Side-chain variants of a minibinder against the ATP synthase epsilon chain

This site on the ATP synthase epsilon chain of Bartonella henselae poses a problem of mixed chemistry. It is built mostly from strands, where valines and leucines lie among serines, an asparagine and charged residues, with loops alongside. A binder has to cover the nonpolar side chains while leaving the polar groups either a partner or access to water.

Target sequence: MENNRVNHFLFELVSPEKPVFSEQVVSVVLPSASGALTVMANHAPLVASIVLGSMYVLTSSGEKLFAVCGGVANITSSGCSVLVERVVVVQHLSFHDLEQRILRVRATLEGDSNDGISHKIEDFFHQLKVGDAGLTEA

Starting binder sequence: SDEEIDRAIDRRLRELAEQINTVMEQFLAAHRAGSSKATLDSLYAKLKGLVKEYEEAQREKEAREAAARQ

Backbone model:
């Protein structure tokens, strides 16, 4: 038997208004202020700021993709908790397509005021949520 | 001394990480309990402040390590 057992850890993702995701997972890739951060079981304790970006979660049942902005990740021996100001569960875009959309909106933020940046990010998340939900219409 | 400074930064990072963990747990518990928006906003603001302090201390540690390699 090859290395078929994969260590899992508890991953929690919340927004200020509601919990978003709480499962045992294999790995998470977080958009941290210092670059993409990969978290697996037994990761050393770490605190990281979460910036506008894509978050990729691998579970035993498949992959989940989120767009996130503004928050903190807290990695401990118990698992990984992430609190973000904005989040959308992305079901119908690939990781590459989401990354391209994030790069485009990020480019529009340069040189803008803080109020303009906040408005553009809010619009981005709203449009992403509406567009992706339209593809899943049921 | 450099040793005293490095030990102080490491102690600060550990203290901040413990505080961040505590406030995160408080936020999650309050969220599950259906606490008021004011309570959640206060905990979230406290958490953001601690994370900012942690990142500042971490950047100082990284800068000192980079300088030491020269």

The binder has 70 residues and meets the target with two helices. Each round compares one mutation with the baseline, meaning the best design so far. All structures and outcomes are computed, and none has been confirmed by experiment.

Checked in silico, H31→R looks like a wash. On the binder's first helix, histidine rests against target K18 and P19. Arginine keeps those contacts, adds target E17 and hydrogen bonds to the backbone of S15, P16 and E17. The extra bonds bring no clear benefit, perhaps because pinning down a long, flexible side chain has its own cost. The baseline keeps H31.

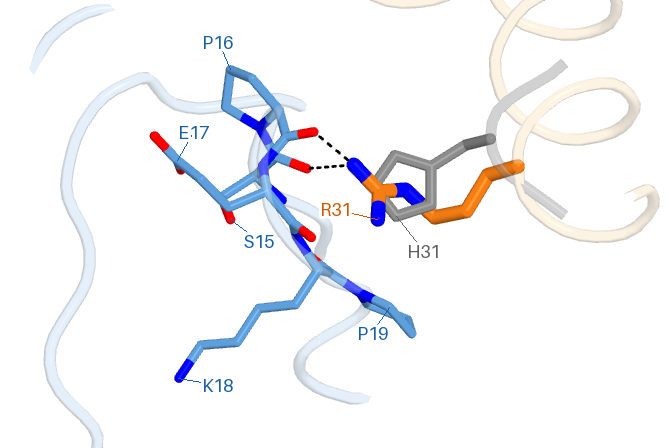
Binder H31→R, with the old side chain in gray, the new one in orange, and target S15, P16, E17, K18 and P19 in blue. In every panel, a dashed line is a polar contact in that particular model; the description keeps to bonds found in a majority of the models.

The binder carrying Y54→I is predicted to bind about as well as the baseline. Tyrosine on the second helix lies against target V47, whereas the shorter isoleucine makes no lasting contact with the target. That contact appears dispensable in this background, but nothing is gained and Y54 stays.

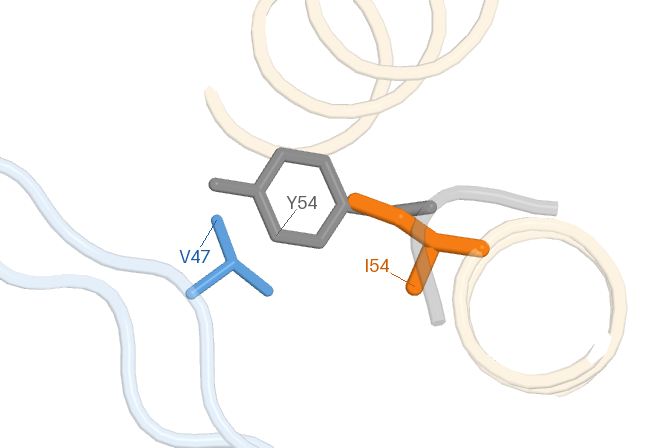
Binder Y54→I beside target V47.

With N21→W on the binder, predicted binding is down against the baseline. Asparagine on the first helix hydrogen bonds to target N74, a natural pairing of two amides. The tryptophan variant cannot be placed reliably on the target, so it is only an inference that a bulky ring fits poorly at this polar spot. N21 is retained.

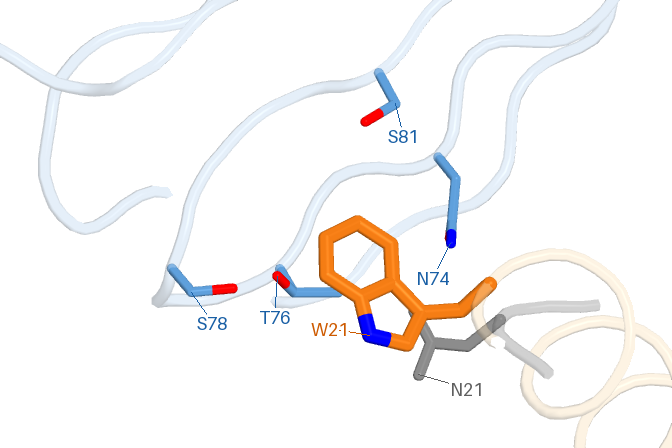
Binder N21→W with target N74, T76, S78 and S81.

I20→R likely disfavors complex formation. Isoleucine on the first helix makes a nonpolar contact with target V47, and with arginine the modelled arrangement becomes uncertain. A long, charged side chain is plausibly a poor neighbor for that valine. The mutation is dropped.

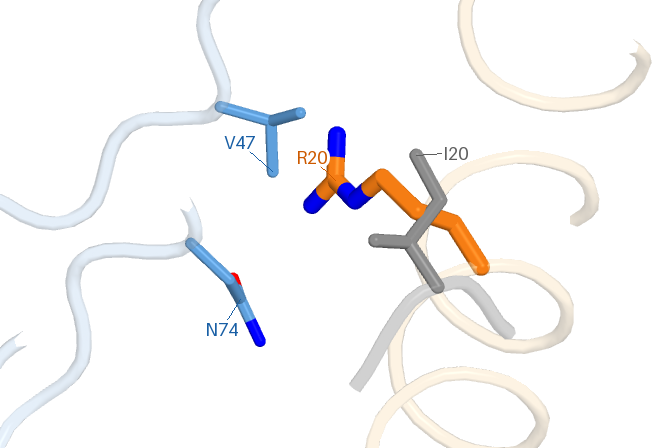
Binder I20→R with target V47 and N74.

For V51→L, the computed call is no real difference. Valine on the second helix touches target V72, and leucine extends to target S49 and G71 as well. There seems to be room for the extra carbon but little reward for it, so V51 remains.

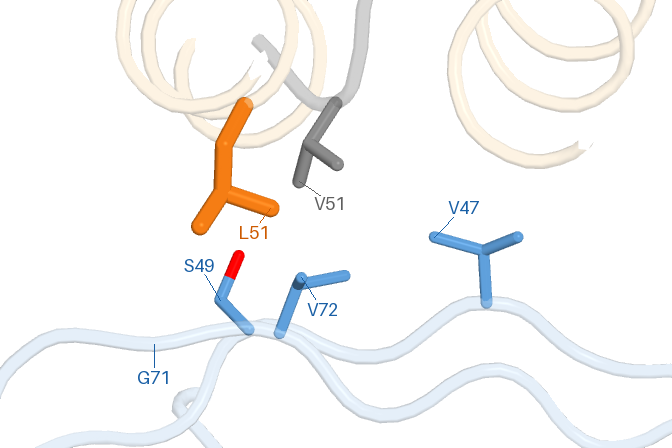
Binder V51→L among target V47, S49, G71 and V72.

Given M24→Q, binding is expected to diminish. Methionine reaches from the first helix to target S81 and L83, while the glutamine variant yields no dependable structure of the complex. Glutamine has a similar length but a polar tip, which probably suits the surface of the target's leucine less well. M24 stays.

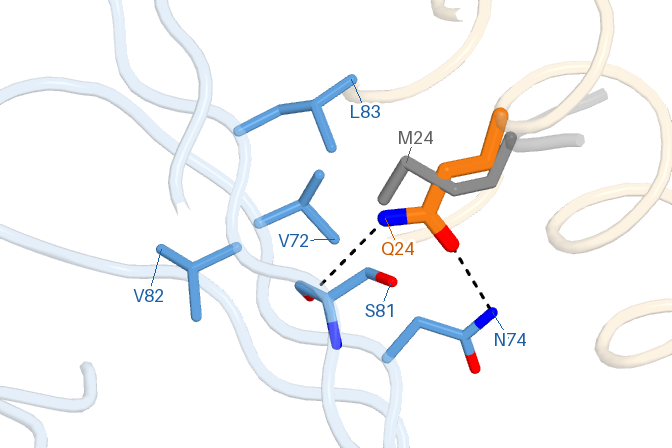
Binder M24→Q with target V72, N74, S81, V82 and L83.

In silico, R32→G looks about even with the baseline. Glycine removes a salt bridge from the first helix to target E12 and puts nothing in its place. The bridge appears to contribute little, as is common when water can solvate both charges. The baseline is unchanged.

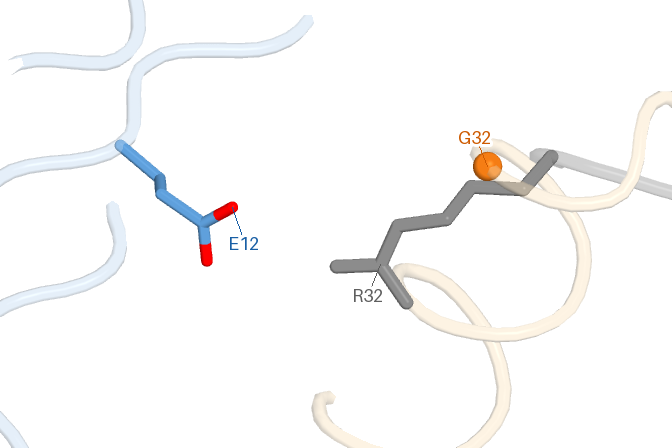
Binder R32→G opposite target E12.

Carrying F27→Y, the binder is predicted to outperform the baseline by a wide margin. Both rings sit on the first helix against target V14 and L83. Elsewhere, binder M24 gains contact with target V72, and binder H31 with target V14. The added hydroxyl has no evident hydrogen bond to the target, so the ring's own contacts do not explain the gain, though the helix may be settling more snugly. Y27 enters the baseline.

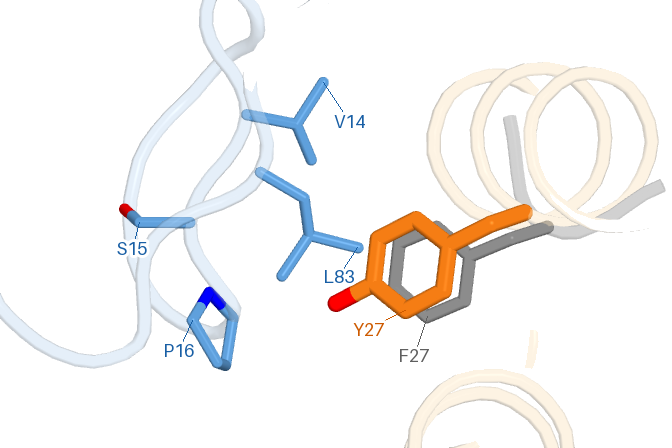
Binder F27→Y with target V14, S15, P16 and L83.

K37→R on the binder sends predicted binding up. Lysine on the second helix has no stable partner on the target, whereas arginine leans on target P16 and forms a salt bridge with E17. Its broad guanidinium group probably engages this loop more readily. Binder Y44 also gains a hydrogen bond to the backbone of target G71, while binder H31 loses one to the backbone of target K18, and binder R32 loses its bridge to target E12. R37 is carried forward with Y27.

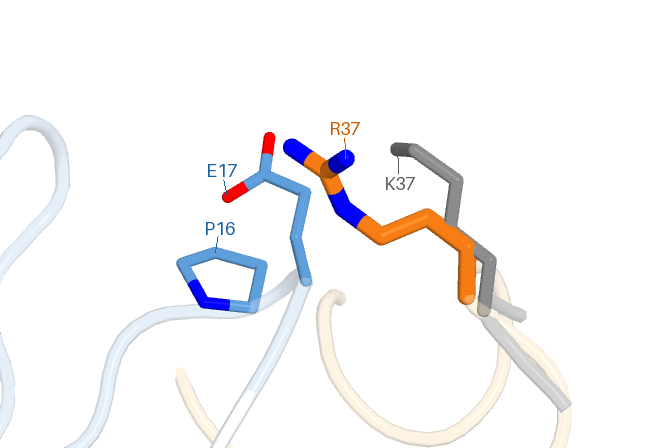
Binder K37→R beside target P16 and E17.

E25→N likely leaves complex formation unaffected. Neither side chain at this first-helix position keeps in contact with the target, which is consistent with the charge mattering little. E25 is kept.

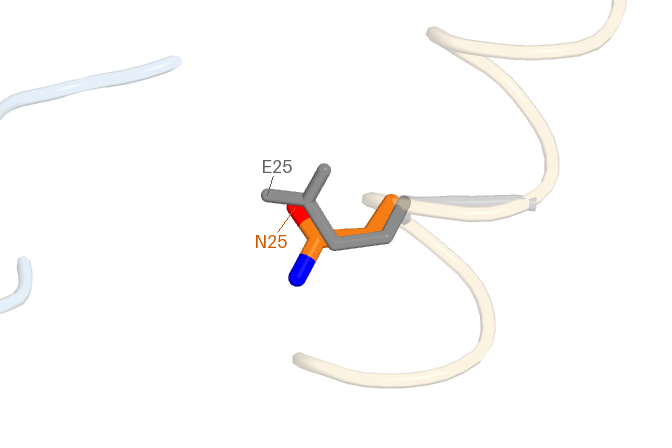
Binder E25→N, with no target residue near enough to draw.

For Y54→F, the computed call is far worse. Phenylalanine still meets target V47, as tyrosine does, but other contacts shift. Binder Y44 loses its hydrogen bonds to target E85 and the G71 backbone, and binder V51 leaves target V47. In exchange, binder Y27 gains contact with target V14, and binder R32 recovers its bridge to target E12.

The missing hydroxyl cannot be the whole explanation, since isoleucine also lacks it and is tolerated in the starting design. The second helix may be more sensitive to this position once Y27 and R37 are present, but the contacts do not settle the question. Y54 stays.

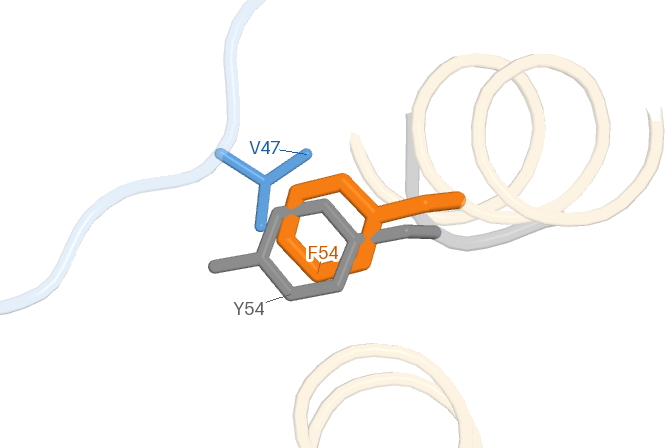
Binder Y54→F beside target V47.

Given R14→E, expected binding is essentially unaltered. This first-helix position has no steady contact with the target before or after, which probably explains why even a charge reversal is tolerated. The baseline retains R14.

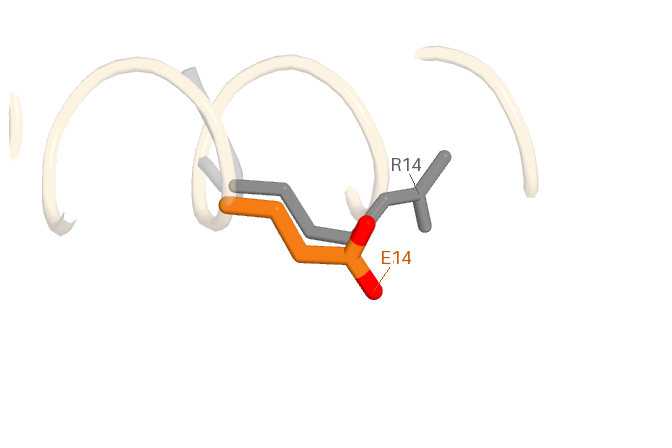
Binder R14→E, with no target residue near enough to draw.

Checked computationally, I20→A looks like an upgrade. Isoleucine sits against target V47, and alanine only grazes it. On the other helix, however, binder V51 gains contact with target A48, and binder Y54 with target L46. A small side chain may let the second helix settle along this strand, a reading that also fits the poor result with arginine. A20 joins Y27 and R37 in the baseline.

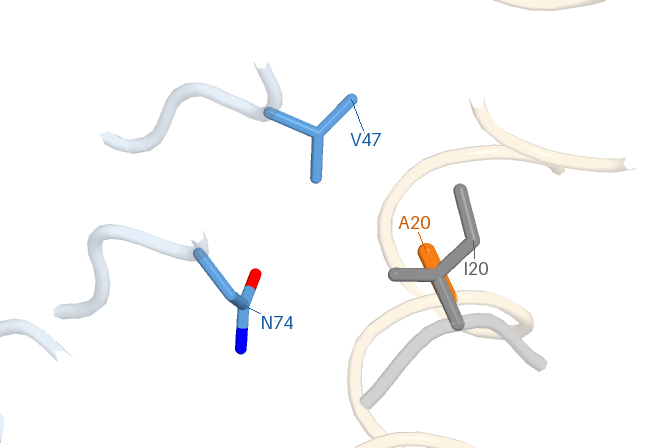
Binder I20→A with target V47 and N74.

The binder carrying H31→V is predicted to underperform the baseline. In this background, histidine touches target V14 and K18 and hydrogen bonds to the backbone of S15. Valine touches target K18 and P19, but its side chain cannot form that bond. Binder R37 also comes away from target P16, although binder A20 and M24 gain contacts with target V47 and V72, respectively. Since arginine is tolerated here in the starting design, the position seems to prefer reach and a hydrogen bond donor. H31 stays.

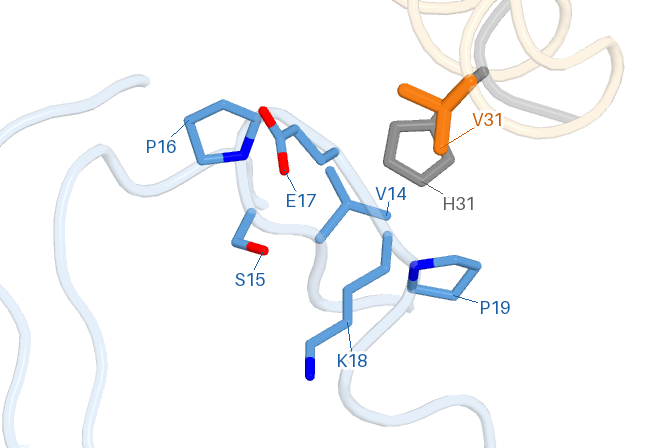
Binder H31→V along target V14, S15, P16, E17, K18 and P19.

With M24→L on the binder, modelled binding is down. Leucine meets the same target residues as methionine, N74, S81 and L83, and binder A20 gains contact with target V47, so the contacts do not account for the loss. Taken with the glutamine result, this suggests a need for a side chain that is both nonpolar and unbranched. M24 is retained.

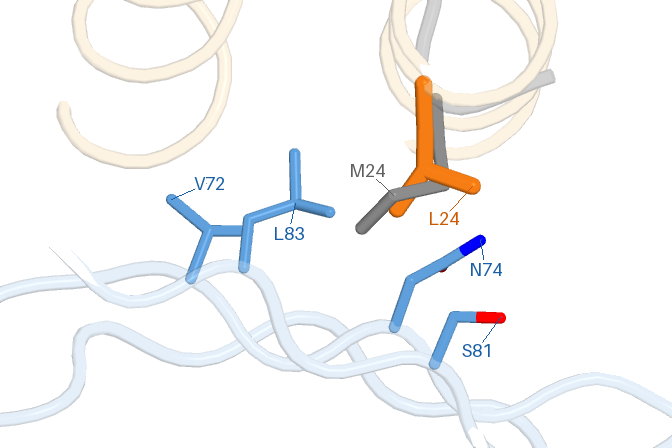
Binder M24→L among target V72, N74, S81 and L83.

Y27→R likely disfavors complex formation, and the predicted effect is large. Arginine touches target L83, as tyrosine does, but binder H31 loses target V14 and its bond to the S15 backbone, and binder R37 loses target P16. New contacts from binder N21 to target T76 and from binder M24 to target V72 do not compensate. A charged chain probably substitutes poorly for a ring on this nonpolar patch and unsettles its neighbors. Y27 stays.

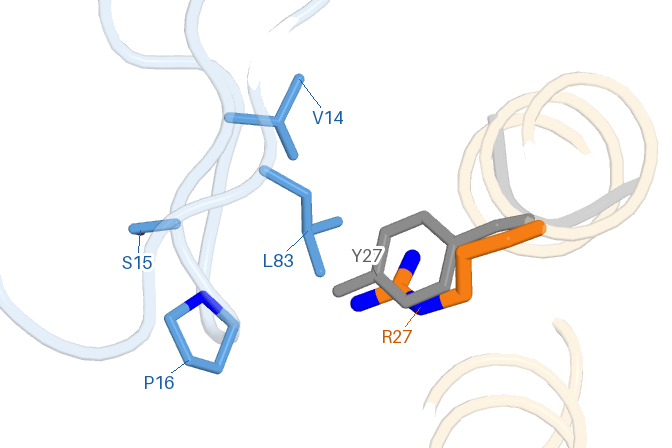
Binder Y27→R with target V14, S15, P16 and L83.

For Y44→K, the computed call is worse. From the second helix, tyrosine covers target G71, L83 and E85 and hydrogen bonds to both E85 and the G71 backbone. Lysine still touches target L83 and E85 and forms a salt bridge with the latter, but gives up G71 entirely. Binder K48 already pairs with that glutamate, so a second positive charge may be worth less than a ring with a well-placed hydroxyl. Y44 remains.

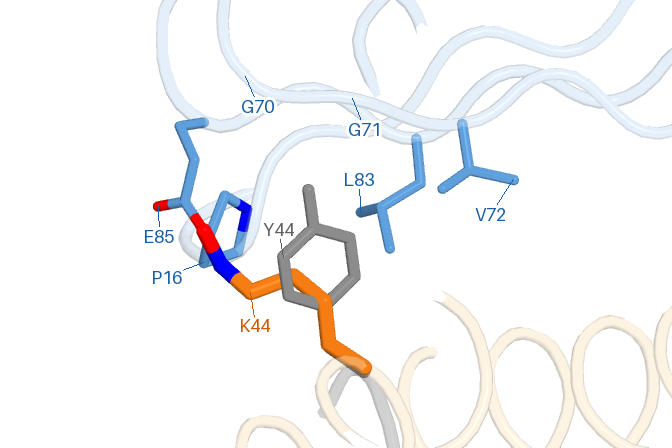
Binder Y44→K with target P16, G70, G71, V72, L83 and E85.

Given N21→Y, the expectation is diminished binding. Tyrosine trades the hydrogen bond with target N74 for contact with target T76. As with tryptophan, a large ring appears to be a poor replacement for the small amide, and N21 is kept.

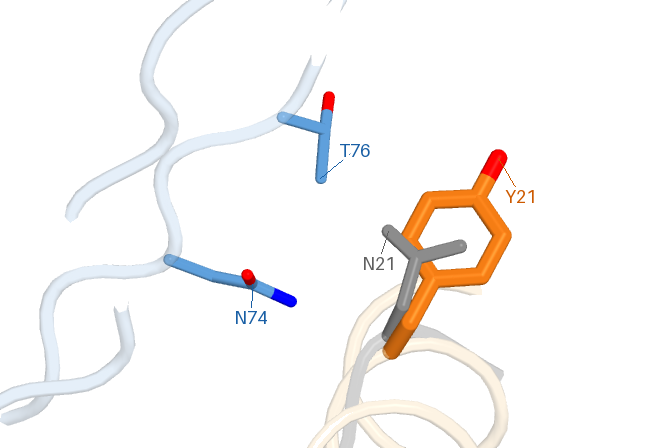
Binder N21→Y with target N74 and T76.

The best design of the series is I20→A/F27→Y/K37→R. It is predicted to bind far better than the starting design, and its interface is modelled with confidence.

Its sequence: SDEEIDRAIDRRLRELAEQANTVMEQYLAAHRAGSSRATLDSLYAKLKGLVKEYEEAQREKEAREAAARQ

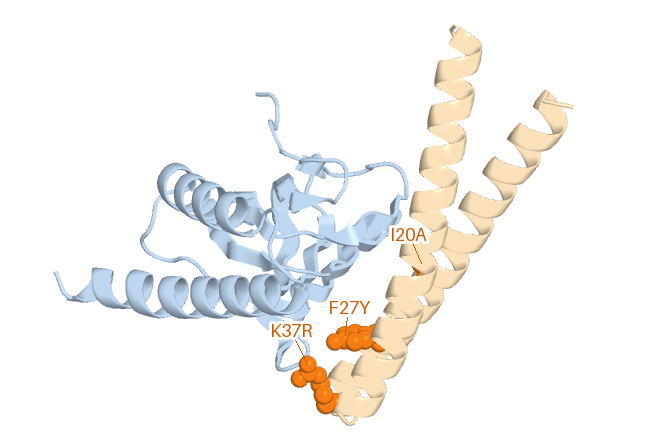
The whole final complex, with the target in pale blue, the binder in pale orange and the side chains of I20→A/F27→Y/K37→R as orange spheres.

The predictions favor a binder that covers the target's nonpolar strand residues and supplies well-placed polar partners around them. On the first helix, that means tyrosine at 27 and methionine at 24 over target L83, asparagine at 21 facing target N74, and a donor such as histidine at 31 near the backbone of target S15. Position 20 does best with alanine, the smallest side chain tried there.

On the second helix, they favor arginine at 37 for target P16 and E17, and tyrosine at 44 for target G71 and E85. Tyrosine at 54, against target L46 and V47, is best left in place. Aliphatic binder residues L47 and V51 cover target V72, binder K48 pairs with target E85, and binder E55 hydrogen bonds to target S49, although positions 47, 48 and 55 are untested.

The changes to avoid in the binder, by these predictions, are arginine at 20 or 27, large rings at 21, glutamine or leucine at 24, valine at 31, lysine at 44 and phenylalanine at 54. The mutations tried at binder positions 14, 25 and 32 make little difference, and the extra contacts from arginine at 31 or leucine at 51 bring no clear gain in predicted binding.